The target was an SCP2 domain-containing protein from Chloroflexota.

Target sequence: MAVFKDSQQFYDTVGELMQRAKTDPAIGPKIAKSGVIIQFKYTDPEAMTTVNAKAKPTQPGAFVDVVNGPTDLKPDIQMTMQADVAHQFWQGKLNLVEALAKKKIILKGNQLKVLGLLPAVEPLYKKYPELLKEKGMENLISN

Starting nanobody binder, numbered sequentially along the chain: QVQLQESGGGLVQPGGSLRLSCAASGTTFAGHLVGWYRQAPGKERELVASILDSDNTGYAESVEGRFTISRDNVKNTLYLQMNSLKPEDTAMYYCRDLFTKSWGQGTQVTVSS

This is the structural model for those sequences.
Amino acid sequence: MAVFKDSQQFYDTVGELMQRAKTDPAIGPKIAKSGVIIQFKYTDPEAMTTVNAKAKPTQPGAFVDVVNGPTDLKPDIQMTMQADVAHQFWQGKLNLVEALAKKKIILKGNQLKVLGLLPAVEPLYKKYPELLKEKGMENLISN
Amino acid sequence: QVQLQESGGGLVQPGGSLRLSCAASGTTFAGHLVGWYRQAPGKERELVASILDSDNTGYAESVEGRFTISRDNVKNTLYLQMNSLKPEDTAMYYCRDLFTKSWGQGTQVTVSS
Repeated sequence: MAVFKDSQQFYDTVGELMQRAKTDPAIGPKIAKSGVIIQFKYTDPEAMTTVNAKAKPTQPGAFVDVVNGPTDLKPDIQMTMQADVAHQFWQGKLNLVEALAKKKIILKGNQLKVLGLLPAVEPLYKKYPELLKEKGMENLISN
Repeated sequence: QVQLQESGGGLVQPGGSLRLSCAASGTTFAGHLVGWYRQAPGKERELVASILDSDNTGYAESVEGRFTISRDNVKNTLYLQMNSLKPEDTAMYYCRDLFTKSWGQGTQVTVSS
């Protein structure tokens, strides 16, 4: 069973987590140091999030730009996965290297940049379940 | 059980080339993210090259264009072709299978005039 009923629910949860990370002083500067554009393509439901650490951020207080939805940006790194895989990842329940080996996540581009970002995004594993609780979606936790 | 054995290090002049090899036993490299780390004196280990598939490689900026990672799944062996070597490339080079979290013992590369 798919965790998310539609793309809007995915954007309101996983997509919103990314929007919050862009202004978080403990996380955003470290993502900005990557200097790349990373695009996440999701299925079931279809969704897309693009994190631009290559250009100067365009919004007050942001360290990077985050676009949920279609964009003309050309990514340096593309990661493709089912939406349920992202849900497990942000709960801290999925190891990236294992997911790559098992083809749960398909990565195109420089793996070193992605591996280097893992420590930087680790605080999000706690923030994602908190976000789900804030939105009244506690029933999705542990899926 | 998993053993990784590096070879091919040595002393070379600046501008020279070396090819490192890493043979694996107790596991297969196929399907795993595998890579080469290096550790220079007084520095932390750094990942310099990685390979997931033949079309999926990654390089640190300091070595891109000079180093080429490859592997032979039949021989279960990982390679690092290092060209245009610089003194800054002097380090102990380690093979790592990131899926099994296994390390080799390392092979020394020294670039000196």

All structures and changes in binding described here were computed, not measured.

With p.Val34Thr, p.Phe99Leu and p.Lys101Glu, the predicted association of binder and target improved, and this design became the parent. In CDR3, Leu99 lay against the target's helical Val97, Glu98 and Ala101 just as phenylalanine had, so that patch did not require a ring. Binder positions 34 and 101 had no lasting contact before or after, and the binder's Asn56 lost a hydrogen bond to the backbone of target Leu107. These contacts did not explain the gain.

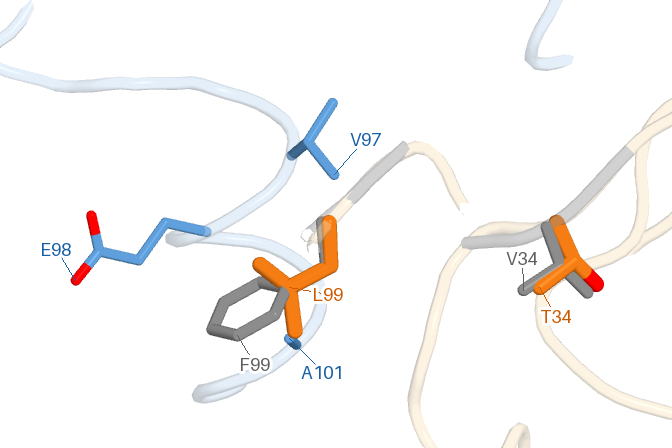
The sites of p.Phe99Leu and p.Val34Thr with target Val97, Glu98 and Ala101, showing old side chains in gray, new ones in orange and target residues in blue. In every panel, a dashed line is a polar contact in that particular model; the description keeps to bonds found in a majority of the models.

The next step combined p.Gly31Leu, p.Asn56Tyr and p.Gly58His, and its predicted effect was strongly unfavorable. In the parent, Gly31 in CDR1 had grazed target Ala101, while Asn56 and Gly58 in CDR2 had hydrogen-bonded through their backbones to target Gln111. The variant could not be placed reliably, perhaps because two new rings crowded that close approach.

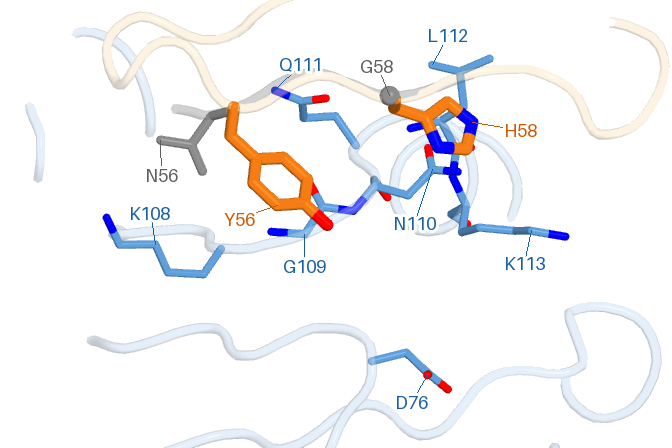
Changes p.Asn56Tyr and p.Gly58His overlaid on the parent's pose, near target Lys108 through Lys113.

For p.Leu33Val, p.Asn56His and p.Leu98Phe, binding was predicted to be much weaker than the parent's. The binder's Leu33 had rested on target Val97, Gln111 and Leu115, with its Leu98 also on Val97. No dependable pose emerged. Shortening one leucine and enlarging the other may have spoiled their fit, although replacing Asn56 could also have mattered.

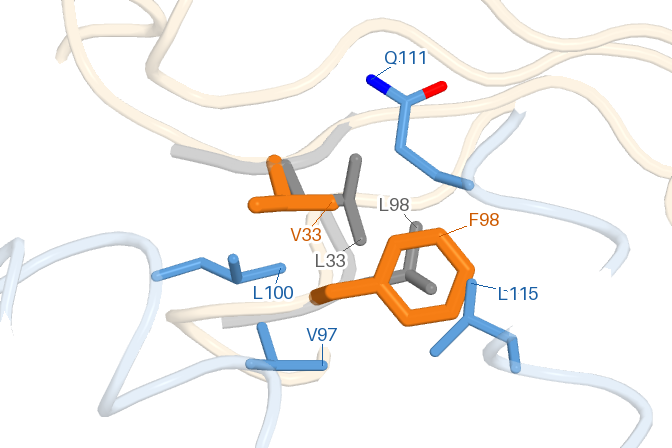
Changes p.Leu98Phe and p.Leu33Val overlaid on the parent's pose, with target Val97, Leu100, Gln111 and Leu115.

With p.Leu33Ile, p.Gly58Ser and p.Leu98Gly, the modelled association deteriorated sharply, and the binder sat differently. Its Ile33 now met target Leu112 and Gly116, and Ser58 brushed target Val97 and Leu115 instead of bonding to Gln111. Gly98, with no side chain to cover target Val97, made a backbone hydrogen bond to target Asn110. Losing the leucine packing plausibly unseated the original arrangement.

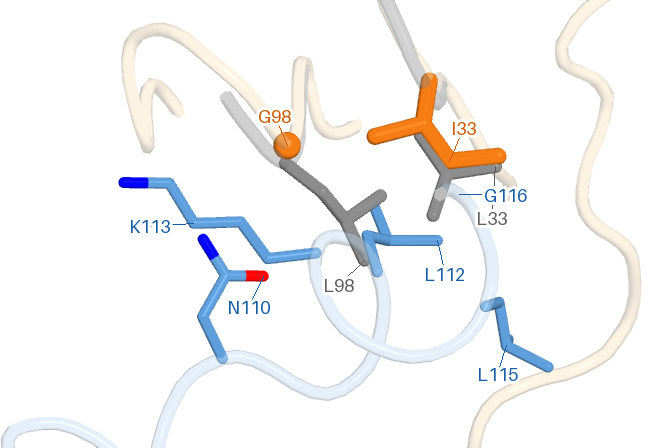
Changes p.Leu33Ile and p.Leu98Gly with the old binder overlaid on the new pose, near target Asn110, Leu112, Leu115 and Gly116.

The single change p.Ser54Pro had a favorable predicted effect and was carried forward. Neither serine nor proline held a contact from this CDR2 position, but nearby Asn56 regained its hydrogen bond to the backbone of target Leu107. Proline restricts backbone rotation, so it may have steadied the loop in a shape suited to that bond.

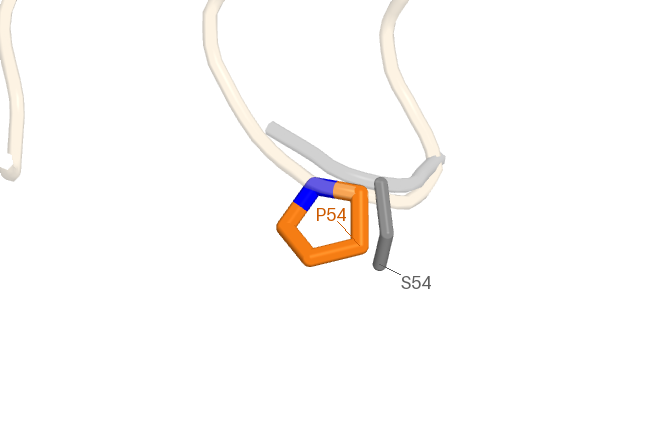
The site of p.Ser54Pro, with no target residue near enough to draw.

For p.Asn56Asp with p.Leu99Trp, predicted binding fell far below the parent's, and no trustworthy pose was found. The binder's Asn56 had bonded to target Gln111 and the Leu107 backbone. Aspartate has a similar shape but lacks the amide that donates hydrogen bonds. Tryptophan, meanwhile, may have been too large for Leu99's place on target Val97, Glu98 and Ala101.

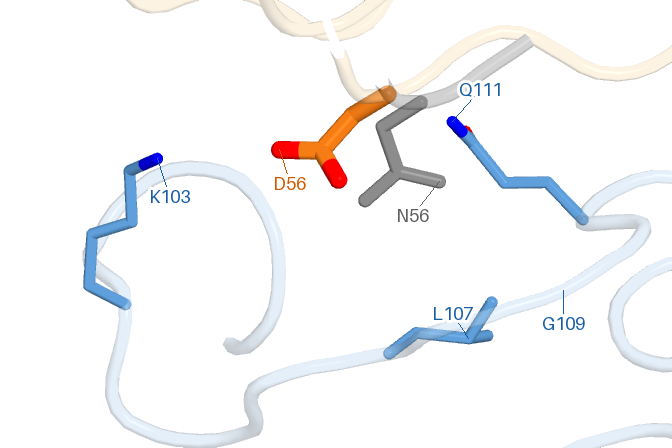
Change p.Asn56Asp with target Lys103, Leu107, Gly109 and Gln111.

With p.Gly31Tyr, p.Leu33Tyr and p.Ser50Lys, the computed association worsened greatly. The binder's small Ser50 had hydrogen-bonded to target Gln111, which Leu33 also touched, and Gly31 had skimmed target Ala101. All three replacements added bulk, so crowding was a reasonable guess, though the pose was too uncertain to confirm it.

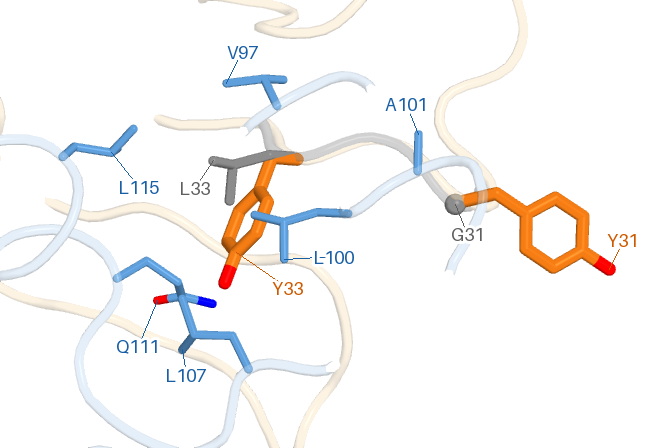
Changes p.Leu33Tyr and p.Gly31Tyr overlaid on the parent's pose, near target Val97, Leu100, Ala101, Gln111 and Leu115.

The set p.Leu33Phe, p.Ile51Leu and p.Leu98Ile was predicted to be highly unfavorable and gave no reliable placement. The binder's Ile51 had only grazed target Gln111, whereas both leucines had pressed on target Val97. Every replacement was still hydrophobic, which suggested that side-chain shape mattered as well as the ability to exclude water.

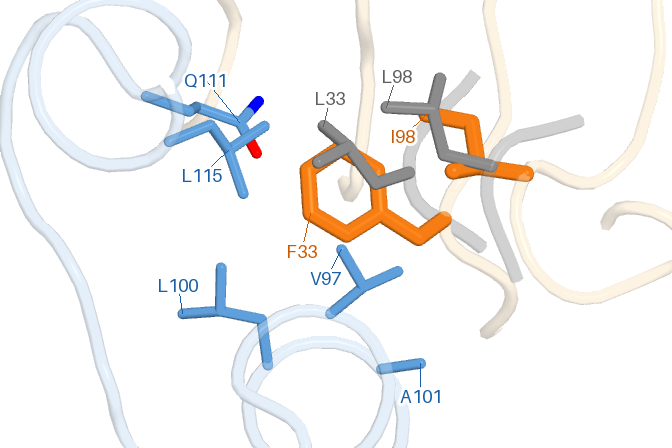
Changes p.Leu33Phe and p.Leu98Ile with target Val97, Leu100, Ala101, Gln111 and Leu115.

For p.Gly58Ser with p.Leu99Tyr, modelled binding was much weakened, again without a credible pose. Even serine might have disturbed the approach of the binder's Gly58 backbone to target Gln111. At binder position 99, phenylalanine had fitted against the target helix in the starting design, so a ring alone was a poor explanation, though tyrosine's hydroxyl might have been unwelcome.

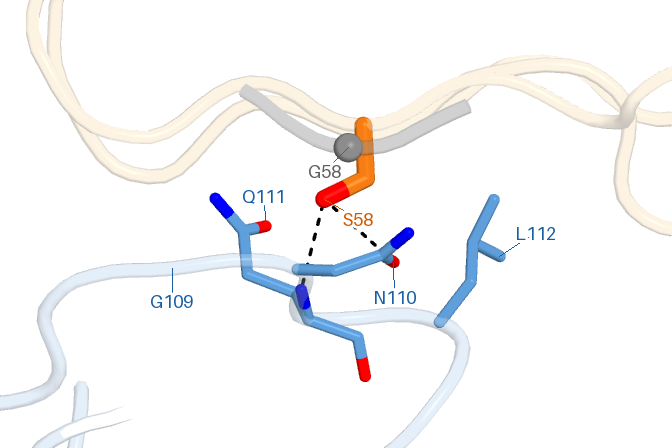
Change p.Gly58Ser with target Gly109, Asn110, Gln111 and Leu112.

With p.Asp53Gly, the predicted association held about level, and the parent was kept. In CDR2, aspartate had only just reached Lys103 on a target loop, and glycine made no lasting contact. The acid had apparently contributed little from that distance.

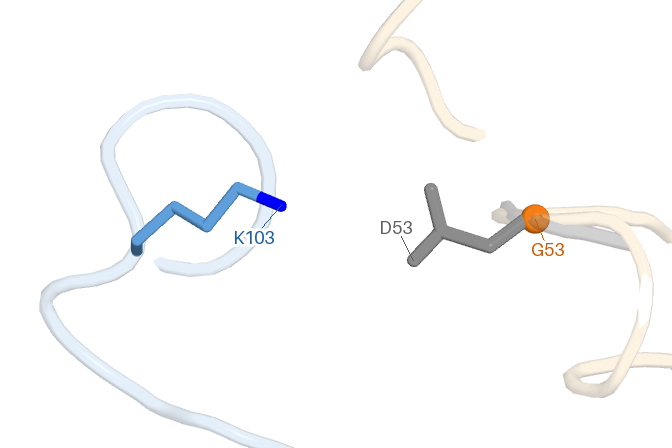
Change p.Asp53Gly with target Lys103.

The pair p.Asp53Glu and p.Tyr59Asn had a favorable computed effect and gave the new parent. Glutamate, one methylene longer than aspartate, formed a salt bridge with target Lys103. The binder's Asn59 kept tyrosine's hydrogen bond to target Asn110, made through the binder backbone. Its Asn56 gained a bond to the backbone of target Gly109, while Gly58 lost its bond to target Gln111. The salt bridge was an appealing explanation, but the two changes were not tested separately.

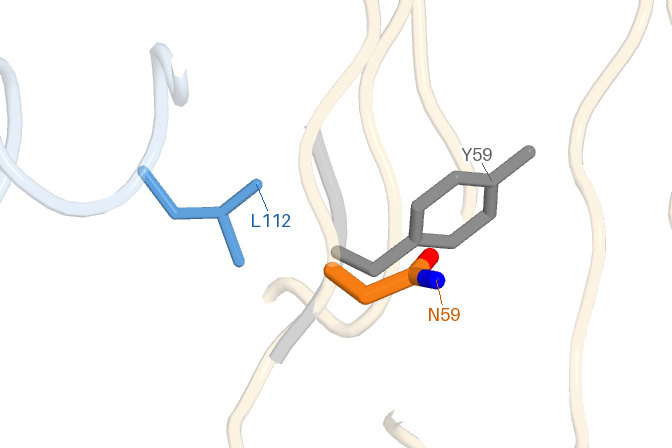
Change p.Tyr59Asn with target Leu112.

For p.Ser50Gly, predicted binding was weaker than the parent's. Removing the hydroxyl ended the hydrogen bond to target Gln111, leaving only slight contact with Gln111 and Leu112. The binder's Asn56 also lost its bond to target Gly109. Because this change came alone, it was good evidence that the serine supported the modelled polar network.

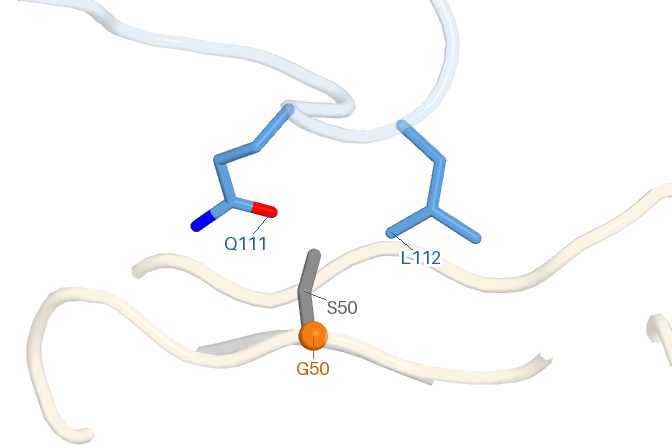
Change p.Ser50Gly with target Gln111 and Leu112.

With p.Ile51Leu, p.Thr57Ile and p.Gly58Gln, the modelled association deteriorated steeply. The binder's Leu51 and Ile57 made only glancing contact with target Gln111, but Gln58 pressed on target Asn110 and Gln111, which glycine had merely skimmed. Elsewhere, the binder's Leu33 left target Val97, Leu99 left Ala101, and Asn59 lost its bond to Asn110. The added bulk may have levered the binder away from its other contacts.

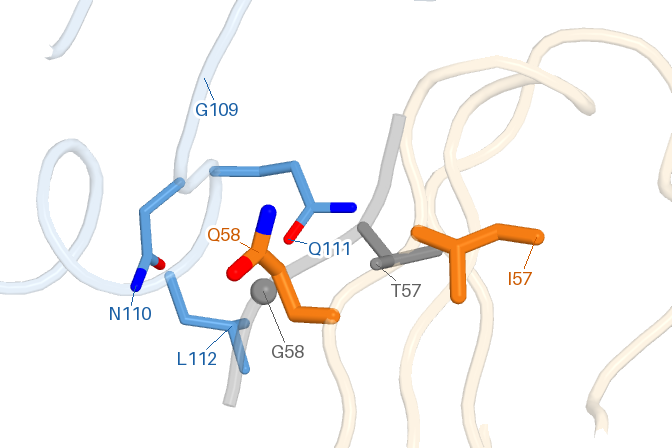
Changes p.Gly58Gln and p.Thr57Ile with target Gly109, Asn110, Gln111 and Leu112.

The reversions p.Glu53Asp, p.Asn59Tyr and p.Glu101Lys were unfavorable for predicted binding. The shorter Asp53 lost the salt bridge to target Lys103, Tyr59 kept the backbone bond to target Asn110, and binder position 101 still had no lasting contact. The binder's Gly58 recovered its bond to target Gln111 as Asn56 lost its bond to Gly109. This mirrored the earlier gain and supported keeping Glu53 and Asn59 together.

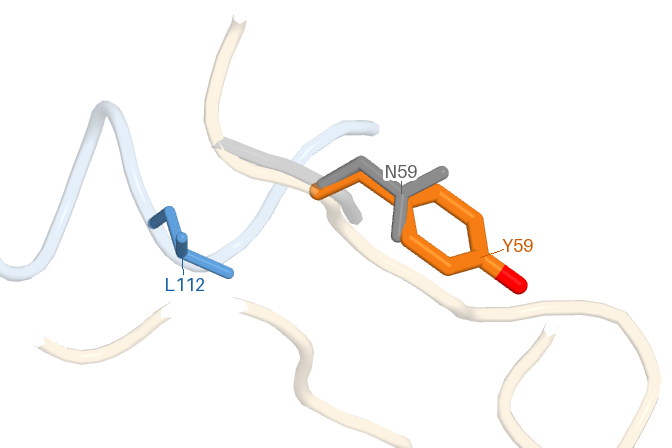
Change p.Asn59Tyr with target Leu112.

For p.Glu53Asp, p.Asn59Phe and p.Leu99Ile, computed binding was far weaker than the parent's. The salt bridge to target Lys103 disappeared again, as did the bond from the binder's Asn56 to target Leu107. Phe59 retained the backbone bond to target Asn110, and Ile99 met the same target residues as leucine. The lost bonds probably contributed, but did not clearly explain so large a drop.

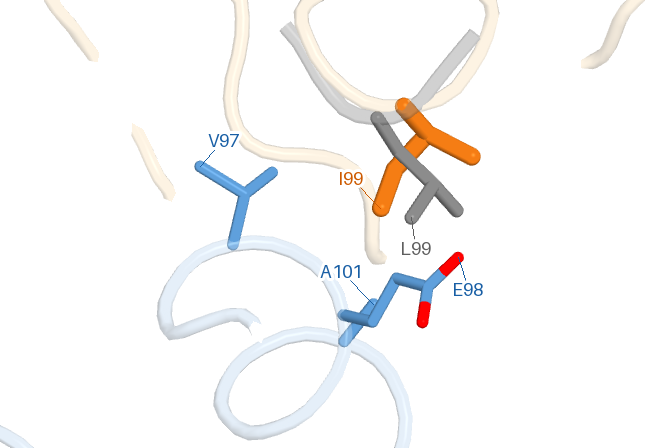
Change p.Leu99Ile with target Val97, Glu98 and Ala101.

With p.Asn56Asp and p.Thr57Ile, the predicted association declined. The binder's Asp56 kept its backbone bond to target Gln111 but lost the other bond to Gln111 and those to the Leu107 and Gly109 backbones. Ile57 brushed target Gly109 through Gln111 as threonine had, and Gly58 regained its bond to Gln111. The missing amide was the likelier cause, since a carboxylate cannot donate hydrogen bonds to backbone carbonyls.

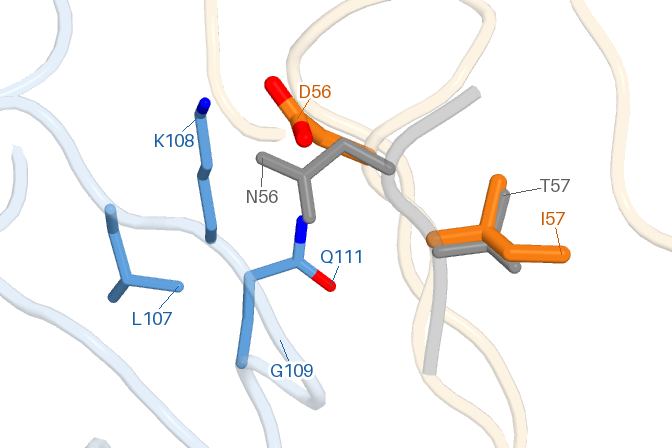
Changes p.Asn56Asp and p.Thr57Ile with target Leu107, Lys108, Gly109 and Gln111.

The best design carried p.Val34Thr, p.Asp53Glu, p.Ser54Pro, p.Tyr59Asn, p.Phe99Leu and p.Lys101Glu. It was predicted to bind far better than the starting design, with a confidently modelled interface.

Final sequence: QVQLQESGGGLVQPGGSLRLSCAASGTTFAGHLTGWYRQAPGKERELVASILEPDNTGNAESVEGRFTISRDNVKNTLYLQMNSLKPEDTAMYYCRDLLTESWGQGTQVTVSS

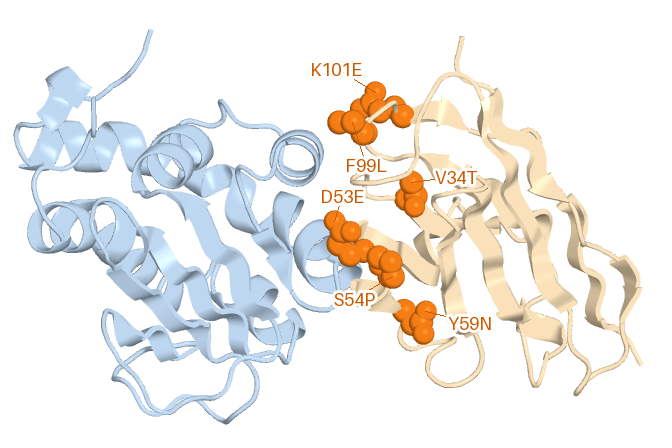
The whole final complex, with the target in pale blue, the binder in pale orange and side chains that differ from the start as orange spheres.

The predictions favored a binder that covered the target's helices with leucines: Leu33, Leu98 and Leu99 around target Val97, Leu52 on Leu100, and framework Leu47 on Leu112. For the target's stretch from Leu107 to Gln111, they favored a small hydroxyl at binder position 50, an amide at 56 and a backbone bond from 59, with Pro54 perhaps steadying the loop. Two binder acids completed the interface, Glu53 reaching target Lys103 and framework Glu61 pairing with target Lys113.

The predictions argued against removing the binder's Ser50 hydroxyl, replacing its Asn56, adding a side chain at Gly58, or reshaping Leu33 and Leu98. Tryptophan, tyrosine and isoleucine at binder position 99 also appeared only in much poorer designs. Of these warnings, only the one for Ser50 rested on an isolated change; the rest were inferred from changes made together.